Student: The target is a PIN domain nucleic acid-binding protein from Euryarchaeota: MLTVVADTGAVISLALSGLFGICHKHFKIIIGEKITEELKEISSTDDDLGKAAEEVLGVIEIKSAGKNFITGEDEALELLKMTEADLLISDDIRFVKKHRENEKISFSVVLFGILLKRNIITKKDFLNAVDAMFMKRGWEENLIYLVAKNMLEEDLLC

The starting minibinder is: SEEAKEKFKEILDKIEEKGLKSLKAINNFLKEEVDKYSKEDPEIGAILLDAAEDFKAFLIAKKLFQGDDFPKNLKKLRKSFYEGYVLKQ

Structure prediction before any mutation:
């Protein structure tokens, strides 16, 4: 079972996609205390983001990084190192690009791709999850979308 | 800009010509190429840097998805990135 450190944006993406429950079942997903505080603040809103945060908080594993961090991103980086996790997911494109030297840091859709490759979800499930995530976030096509599209195309060739 | 897109295509084509086999080697090559263009034209260099960072993030996601088979079919990945993303920018 892969161990996955996540930031706030990534776990929200998993929930908005409708695949958070499946991801929680098949991956060990870990968040820090700072990310937990951010989710609690979001959960107080009466919208799709608030509902997503509430779902995540109901079941997610919280791990202490052992010190206070100014940002959830710095906390996530420490947890990645400290726990020797297999990957860190974030949907902040600037953050992922900034840390491109670390080959363990990528986007939430990587988990959907792994589920697809393992035949846990169908191509239809994958596409619906990505579309739901993008629609609920109000995102135009971006680098995350290209990554997801490539994963779907690669599976067709296999 | 069209000039930046053309320069980035040339950079991607050189990756295959040089037979680069690892993300580290590809990243080092991209840094060298971007630095070269940045000395001649800083505006083009900044655009190329942004594209190179996007390409590296794209490749990392692929490696994490495929596992030990990376970079299987790197030529196809370069084409997909260029045609599916760079040309649309």
């Amino acid at each position: 079972m892969l161990t996955v450190v996540a930031d706030t944006g990534a776990v929200i993406s998993l929930a908005l996609s409708g695949l958070f429950g499946i991801c929680h079942k098949h991956f060990k997903i870990i968040i820090g205390e700072k990310i937990t505080e951010e989710l609690k603040e979001i959960s107080s809103t009466d919208d799709d983001l608030g509902k997503a945060a509430e779902e995540v908080l109901g079941v997610i594993e919280i791990k202490s990084a052992g010190k206070n961090f100014i940002t959830g991103e710095d906390e996530a980086l420490e947890l990645l190192k400290m726990t020797e996790a297999d990957l860190l997911i974030s949907d902040d494109i600037r953050f992922v690009k900034k840390h491109r030297e670390n080959e363990k840091i990528s986007f939430s859709v990587v988990l959907f791709g792994i589920l697809l490759k393992r035949n846990i979800i169908t191509k239809k499930d994958f596409l619906n999850a990505v579309d739901a995530m993008f629609m609920k976030r109000g995102w135009e096509e971006n680098l995350i979308y290209l990554v997801a599209k490539n994963m779907l195309e690669e599976d067709l060739l296999c | 800009s069209e000039e930046a897109k053309e320069k980035f295509k040339e950079i991607l084509d050189k990756i295959e010509e040089k037979g680069l086999k690892s993300l580290k080697a590809i990243n080092n090559f991209l840094k060298e190429e971007v630095d070269k263009y940045s000395k001649e034209d800083p505006e083009i260099g900044a655009i190329l840097l942004d594209a190179a960072e996007d390409f590296k993030a794209f490749l990392i996601a692929k490696k994490l998805f495929q596992g030990d088979d990376f970079p299987k079919n790197l030529k196809k990945l370069r084409k997909s990135f260029y045609e599916g993303y760079v040309l649309k920018q």

Tutor: Every structure and binding outcome here is computed, not measured.

Student: Is the first trial, N28D+F58L+K62G, likely to make the binder stickier?

Tutor: No, likely far less sticky, with no reliable binding mode. In the starting binder, Phe58 rests against the target's Leu146, Val147 and Asn150, Lys62 hydrogen-bonds to that asparagine, and Asn28 has no lasting contact. Shrinking two neighbouring contact residues on helix 3 may leave that patch poorly covered.

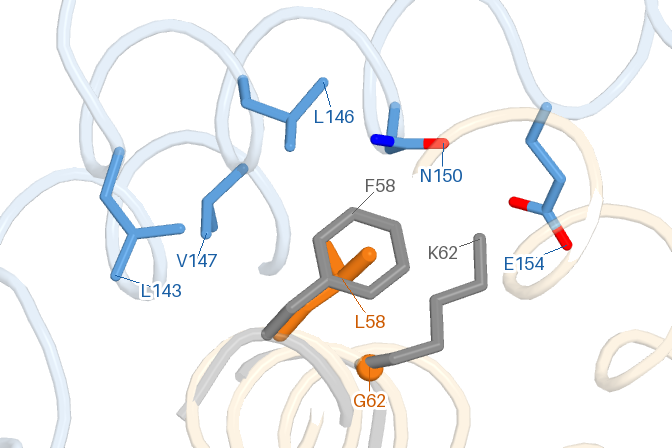
F58L and K62G near the target's Leu146, Val147 and Asn150, with old side chains gray, new ones orange and target residues blue. The close-ups each come from a single predicted structure, whose polar contacts are dashed; the text follows the consensus of the predictions, so the two can differ.

Student: Is F58I+L77H+F81N favourable or unfavourable for binding?

Tutor: Predicted to be very unfavourable, again without a dependable complex. Besides Phe58, the binder gives up Phe81, which touched the target's Leu146, and Leu77, which grazed its Asn150. Removing two aromatic rings plausibly strips away hydrophobic contact.

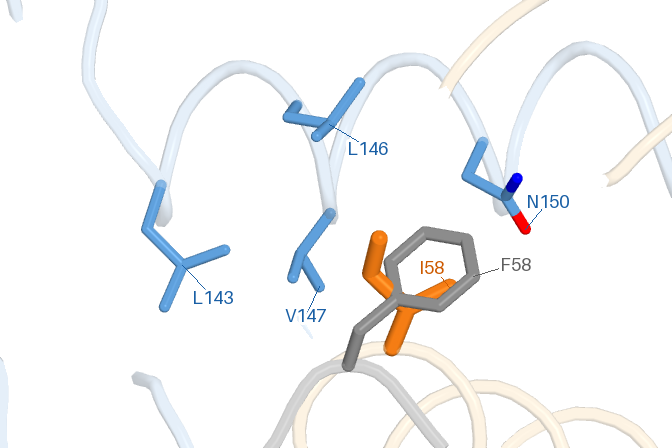
F58I beside the target's Leu143, Leu146, Val147 and Asn150.

Student: Is binding diminished in the F65M variant?

Tutor: Yes, diminished in the model. The binder's Phe65 reaches the target's Gly113, Lys117, Met151 and Glu154. Methionine keeps only Gly113 and Met151, so the narrower side chain seems to cover less surface.

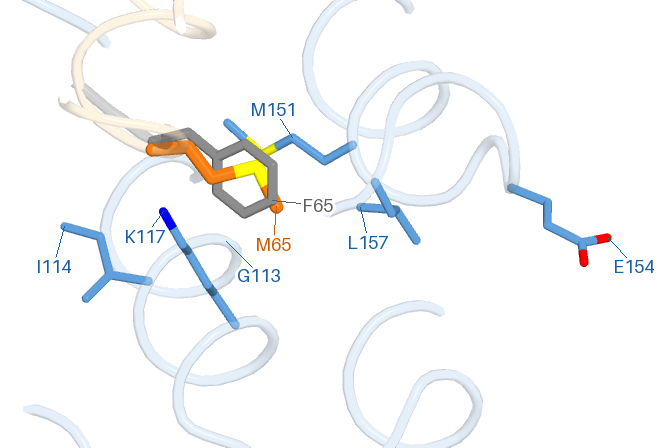
F65M with the target's Gly113, Lys117, Met151 and Glu154.

Student: Is D50Q+A61M+F65K likely to make it stickier?

Tutor: No, likely much less sticky, and no credible complex emerges. The binder loses Asp50's salt bridge to the target's Lys97, enlarges Ala61 where it meets the target's Val147, and puts a charge in place of Phe65. Any of these could hurt.

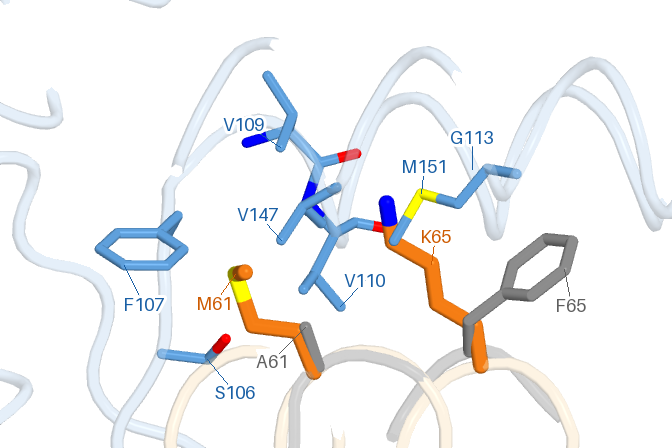
F65K and A61M overlaid on the earlier pose, near the target's Gly113, Val147 and Met151.

Student: Is L23H+A61L+K62H favourable?

Tutor: It looks strongly unfavourable. The binder shifts: His23 loses leucine's contact with the target's Glu103, Leu61 moves from Val147 to the target's Val96, Ser106 and Phe107, and His62 trades Asn150 for Glu154. Salt bridges to the target's Lys97 and Glu101 break, despite a new one to Glu141. Perhaps position 61 has little room.

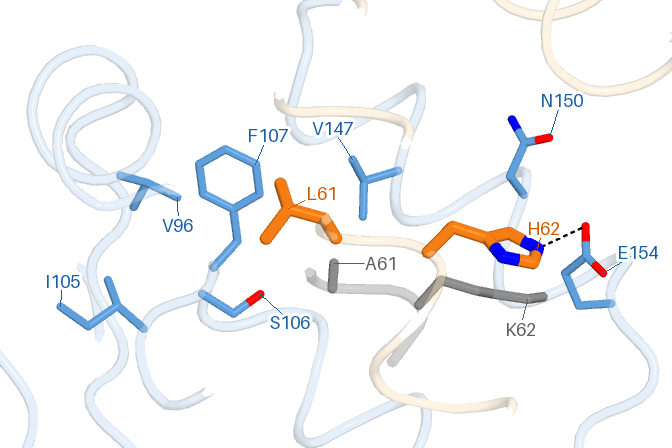
A61L and K62H among the target's Val96, Phe107, Val147 and Glu154.

Student: Does D54Y+Q66E+K76M diminish binding?

Tutor: Yes, sharply by prediction, leaving no trustworthy pose. The binder's Asp54 paired with the target's Lys97 and touched Leu143; bulky, neutral tyrosine cannot keep that salt bridge. The binder's Gln66 had a backbone hydrogen bond with the target's Lys117, while Lys76 had no stable partner.

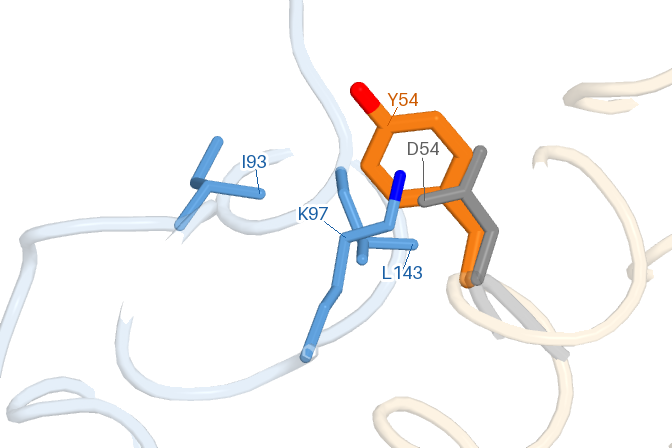
D54Y overlaid on the earlier pose, beside the target's Ile93, Lys97 and Leu143.

Student: Is L23N likely to make it stickier?

Tutor: No, likely far less sticky. Leu23, on binder helix 2, leans on the target's Glu103, which asparagine only brushes. Helix 3 also loses contacts with the target's Lys97, Arg100 and Phe107, suggesting that leucine helps seat the wider interface.

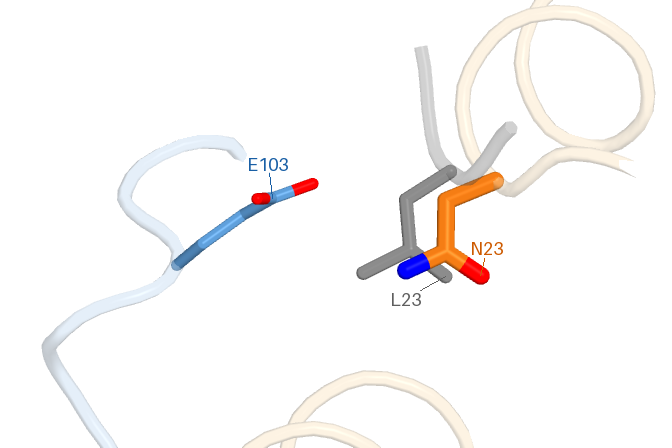
L23N next to the target's Glu103.

Student: Is K56M favourable or unfavourable?

Tutor: Predicted to be highly favourable, and it becomes the best design so far. Both side chains lie against the target's Arg100, but methionine presumably does so without repulsion between positive charges. The binder's Asn27 gains a hydrogen bond to that arginine, while its Phe65 loses the target's Glu154.

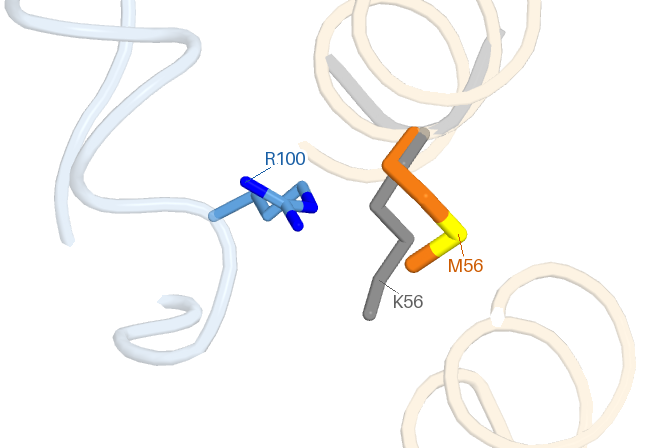
K56M against the target's Arg100.

Student: With K56M kept, is binding diminished by L23F+M56F+K63E?

Tutor: Yes, greatly diminished in the model. The binder's Phe56 still meets the target's Arg100, but Phe23 hardly reaches the target's Glu103, and Glu63 loses lysine's salt bridge to it. The binder's Ala57 and Ile60 also lose contacts, much as with L23N.

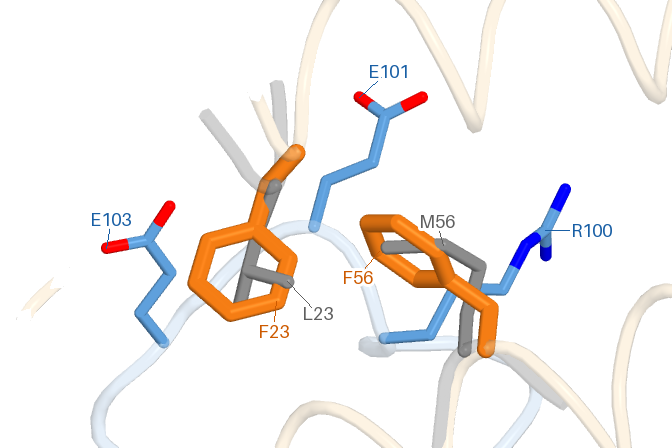
M56F and L23F near the target's Arg100, Glu101 and Glu103.

Student: Is K62R+L64F+Y85H likely to make it stickier?

Tutor: No, likely less sticky. The binder's Arg62 swaps the target's Asn150 for a salt bridge with Glu154, and Phe64 spreads from Lys104 onto the target's Leu87, Glu103 and Val110. However, His85 largely abandons tyrosine's contacts with the target's Leu143 and Leu146, which may outweigh those gains.

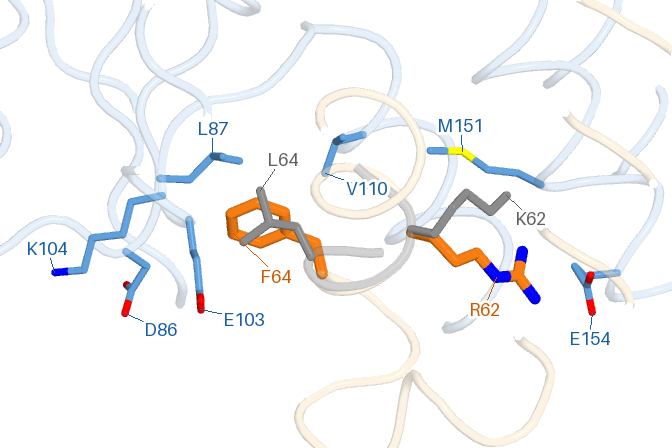
L64F and K62R with the target's Leu87, Lys104, Val110 and Glu154.

Student: Is E53M+F65M+N73S favourable?

Tutor: Predicted favourable, giving a new best design so far. The binder's Met53 stays against the target's Lys97 and Arg100, though without glutamate's salt bridge. Met65 keeps the target's Gly113 and Met151 but drops Leu156, and position 73 has no regular partner either way. The binder's Asp69 gains a salt bridge to the target's Lys117. Since F65M alone was predicted to hurt, its companions or the changed background may account for the gain.

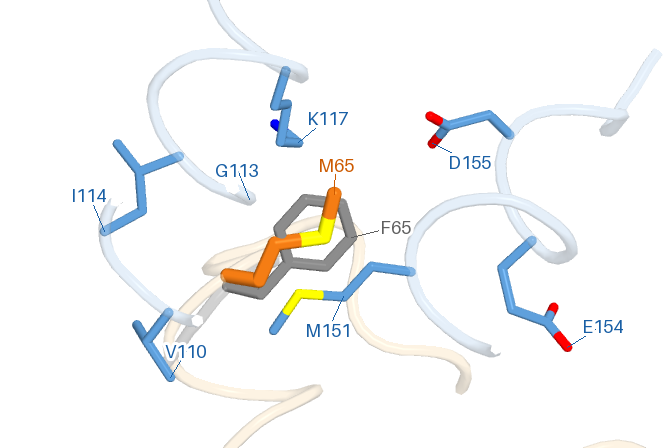
F65M near the target's Gly113, Lys117 and Met151.

Student: Building on that, does I60K+L64F+Q66M diminish binding?

Tutor: No, predicted binding is about the same, so nothing is kept. The binder's Lys60 stays by the target's Arg100, leaves Glu103 and hydrogen-bonds to the backbone of Val96, His99, Asn102 and Ile105. Phe64 extends beyond the target's Leu87 to Asp86, Val110 and Ile114, and Met66 finds its Leu156, but the binder's Ala61 loses Val147. More contacts need not mean a better design.

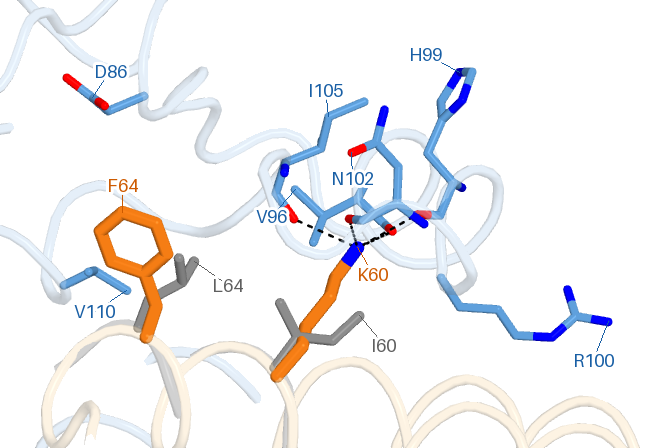
I60K and L64F among the target's Asp86, Val96, Arg100 and Val110.

Student: Is N27D+K36E+Q66M likely to make it stickier?

Tutor: No, likely about unchanged. The binder's Asp27 turns a hydrogen bond with the target's Arg100 into a salt bridge, but sits near the target's negative Glu101, so the effects may cancel. Position 36 stays out of contact, and Met66 touches the target's Lys117 and Leu156.

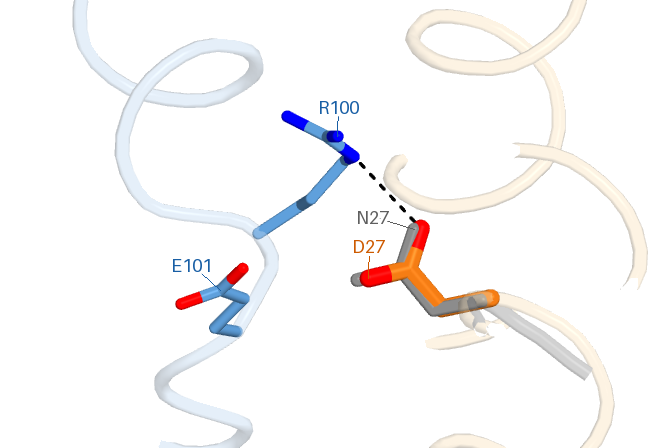
N27D beside the target's Arg100 and Glu101.

Student: Is N27D+F58Y+L77K favourable?

Tutor: It is predicted to be very unfavourable, with no convincing complex. N27D was tolerated in the previous combination, so suspicion falls on the others. Tyr58 would bring a hydroxyl toward the target's Leu146 and Val147, and Lys77 a charge where leucine only skimmed the target's Asn150 and Glu154.

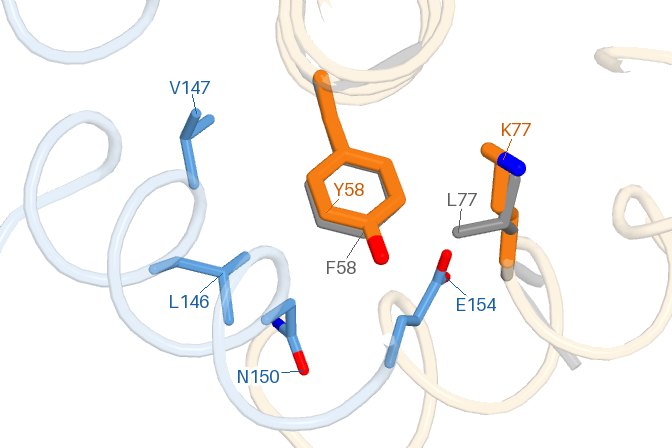
F58Y and L77K near the target's Leu146, Val147, Asn150 and Glu154.

Student: Is binding diminished by L23E+M53F+K62H?

Tutor: Yes, severely in the prediction. The binder's Glu23 puts a negative charge beside the target's Glu103, a likely repulsion. His62 touches the target's Val147, Asn150 and Met151 but lacks lysine's hydrogen bonds to Asn150. Phe53 keeps methionine's partners.

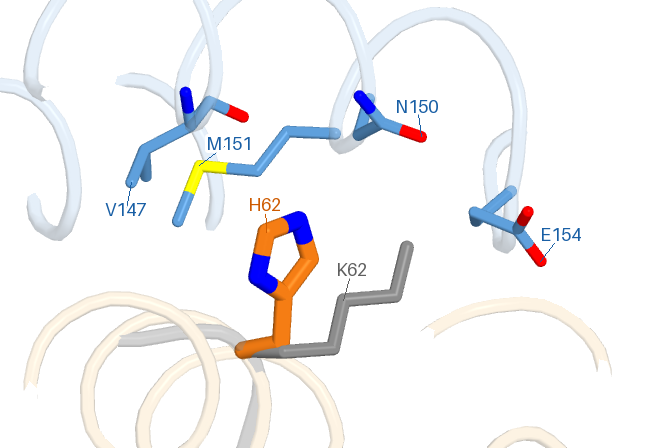
K62H with the target's Val147, Asn150, Met151 and Glu154.

Student: Is L64Q+L77Y+G84V likely to make it stickier?

Tutor: No, likely less sticky. The binder's Gln64 keeps the target's Leu87, adds Val110 and hydrogen-bonds to the Glu103 backbone. Val84 meets the target's Leu146 more fully than glycine, while Tyr77 remains marginal. These contacts do not explain the decline.

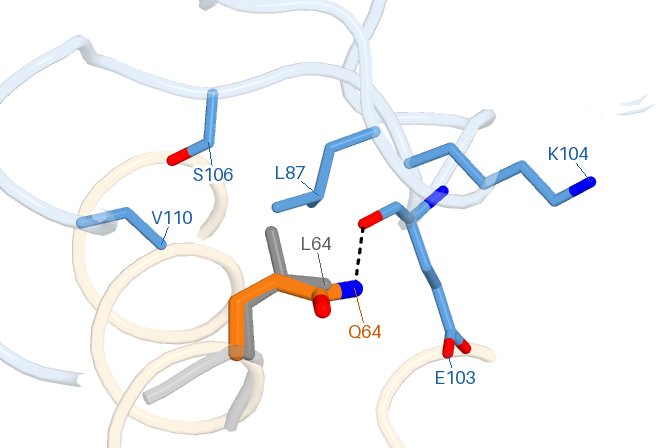
L64Q among the target's Leu87, Glu103 and Val110.

Student: Is K62L+K63R+L77Y favourable or unfavourable?

Tutor: Predicted favourable, and all three are kept. The binder's Leu62 exchanges hydrogen bonds for close contact with the target's Asn150 and Met151, and Tyr77 now settles against Asn150. Arg63 loses the salt bridge to the target's Glu103. The binder's Phe58 gains the target's Leu143, though Phe81 loses Leu146. A snugger fit may explain the improvement, but no single substitution can be credited.

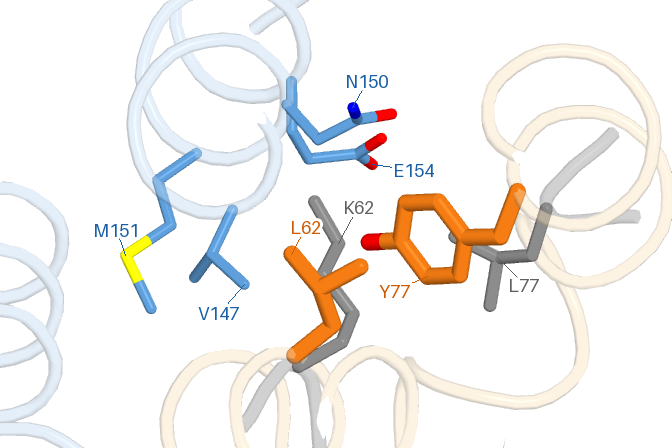
K62L and L77Y near the target's Asn150, Met151 and Glu154.

Student: Which design is best overall?

Tutor: That one, carrying E53M+K56M+K62L+K63R+F65M+N73S+L77Y. It is predicted to bind far better than the start, through a confidently modelled interface. Its sequence is: SEEAKEKFKEILDKIEEKGLKSLKAINNFLKEEVDKYSKEDPEIGAILLDAAMDFMAFLIALRLMQGDDFPKSLKKYRKSFYEGYVLKQ

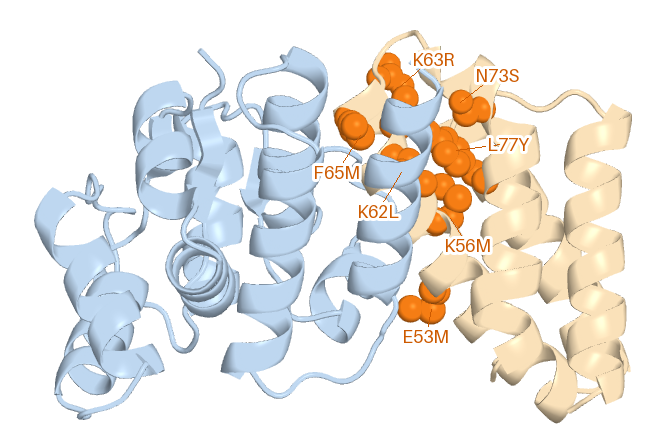
The final complex, with the target pale blue, the binder pale orange and side chains that differ from the start as orange spheres.

Student: What does this target want from a binder?

Tutor: The predictions favour a largely hydrophobic helix 3 edged with charge pairs. The clearest lessons, from single substitutions, are leucine at binder position 23, against the target's Glu103, and methionine rather than lysine at 56, against its Arg100.

Combined trials suggest keeping the binder's Phe58, small Ala61 and Tyr85 on the target's Leu143, Leu146 and Val147 patch, and Asp50 and Asp54 opposite its Lys97. The best design also has Met53 by the target's Arg100, Leu62 and Tyr77 by Asn150, and Asp69 paired with Lys117. Binder position 65 appears to suit a large nonpolar side chain, with methionine's merit depending on context.

The predictions argue against replacing the binder's Leu23 or Phe58, enlarging Ala61, removing those aspartates, or placing like charges beside the target's Arg100 or Glu103.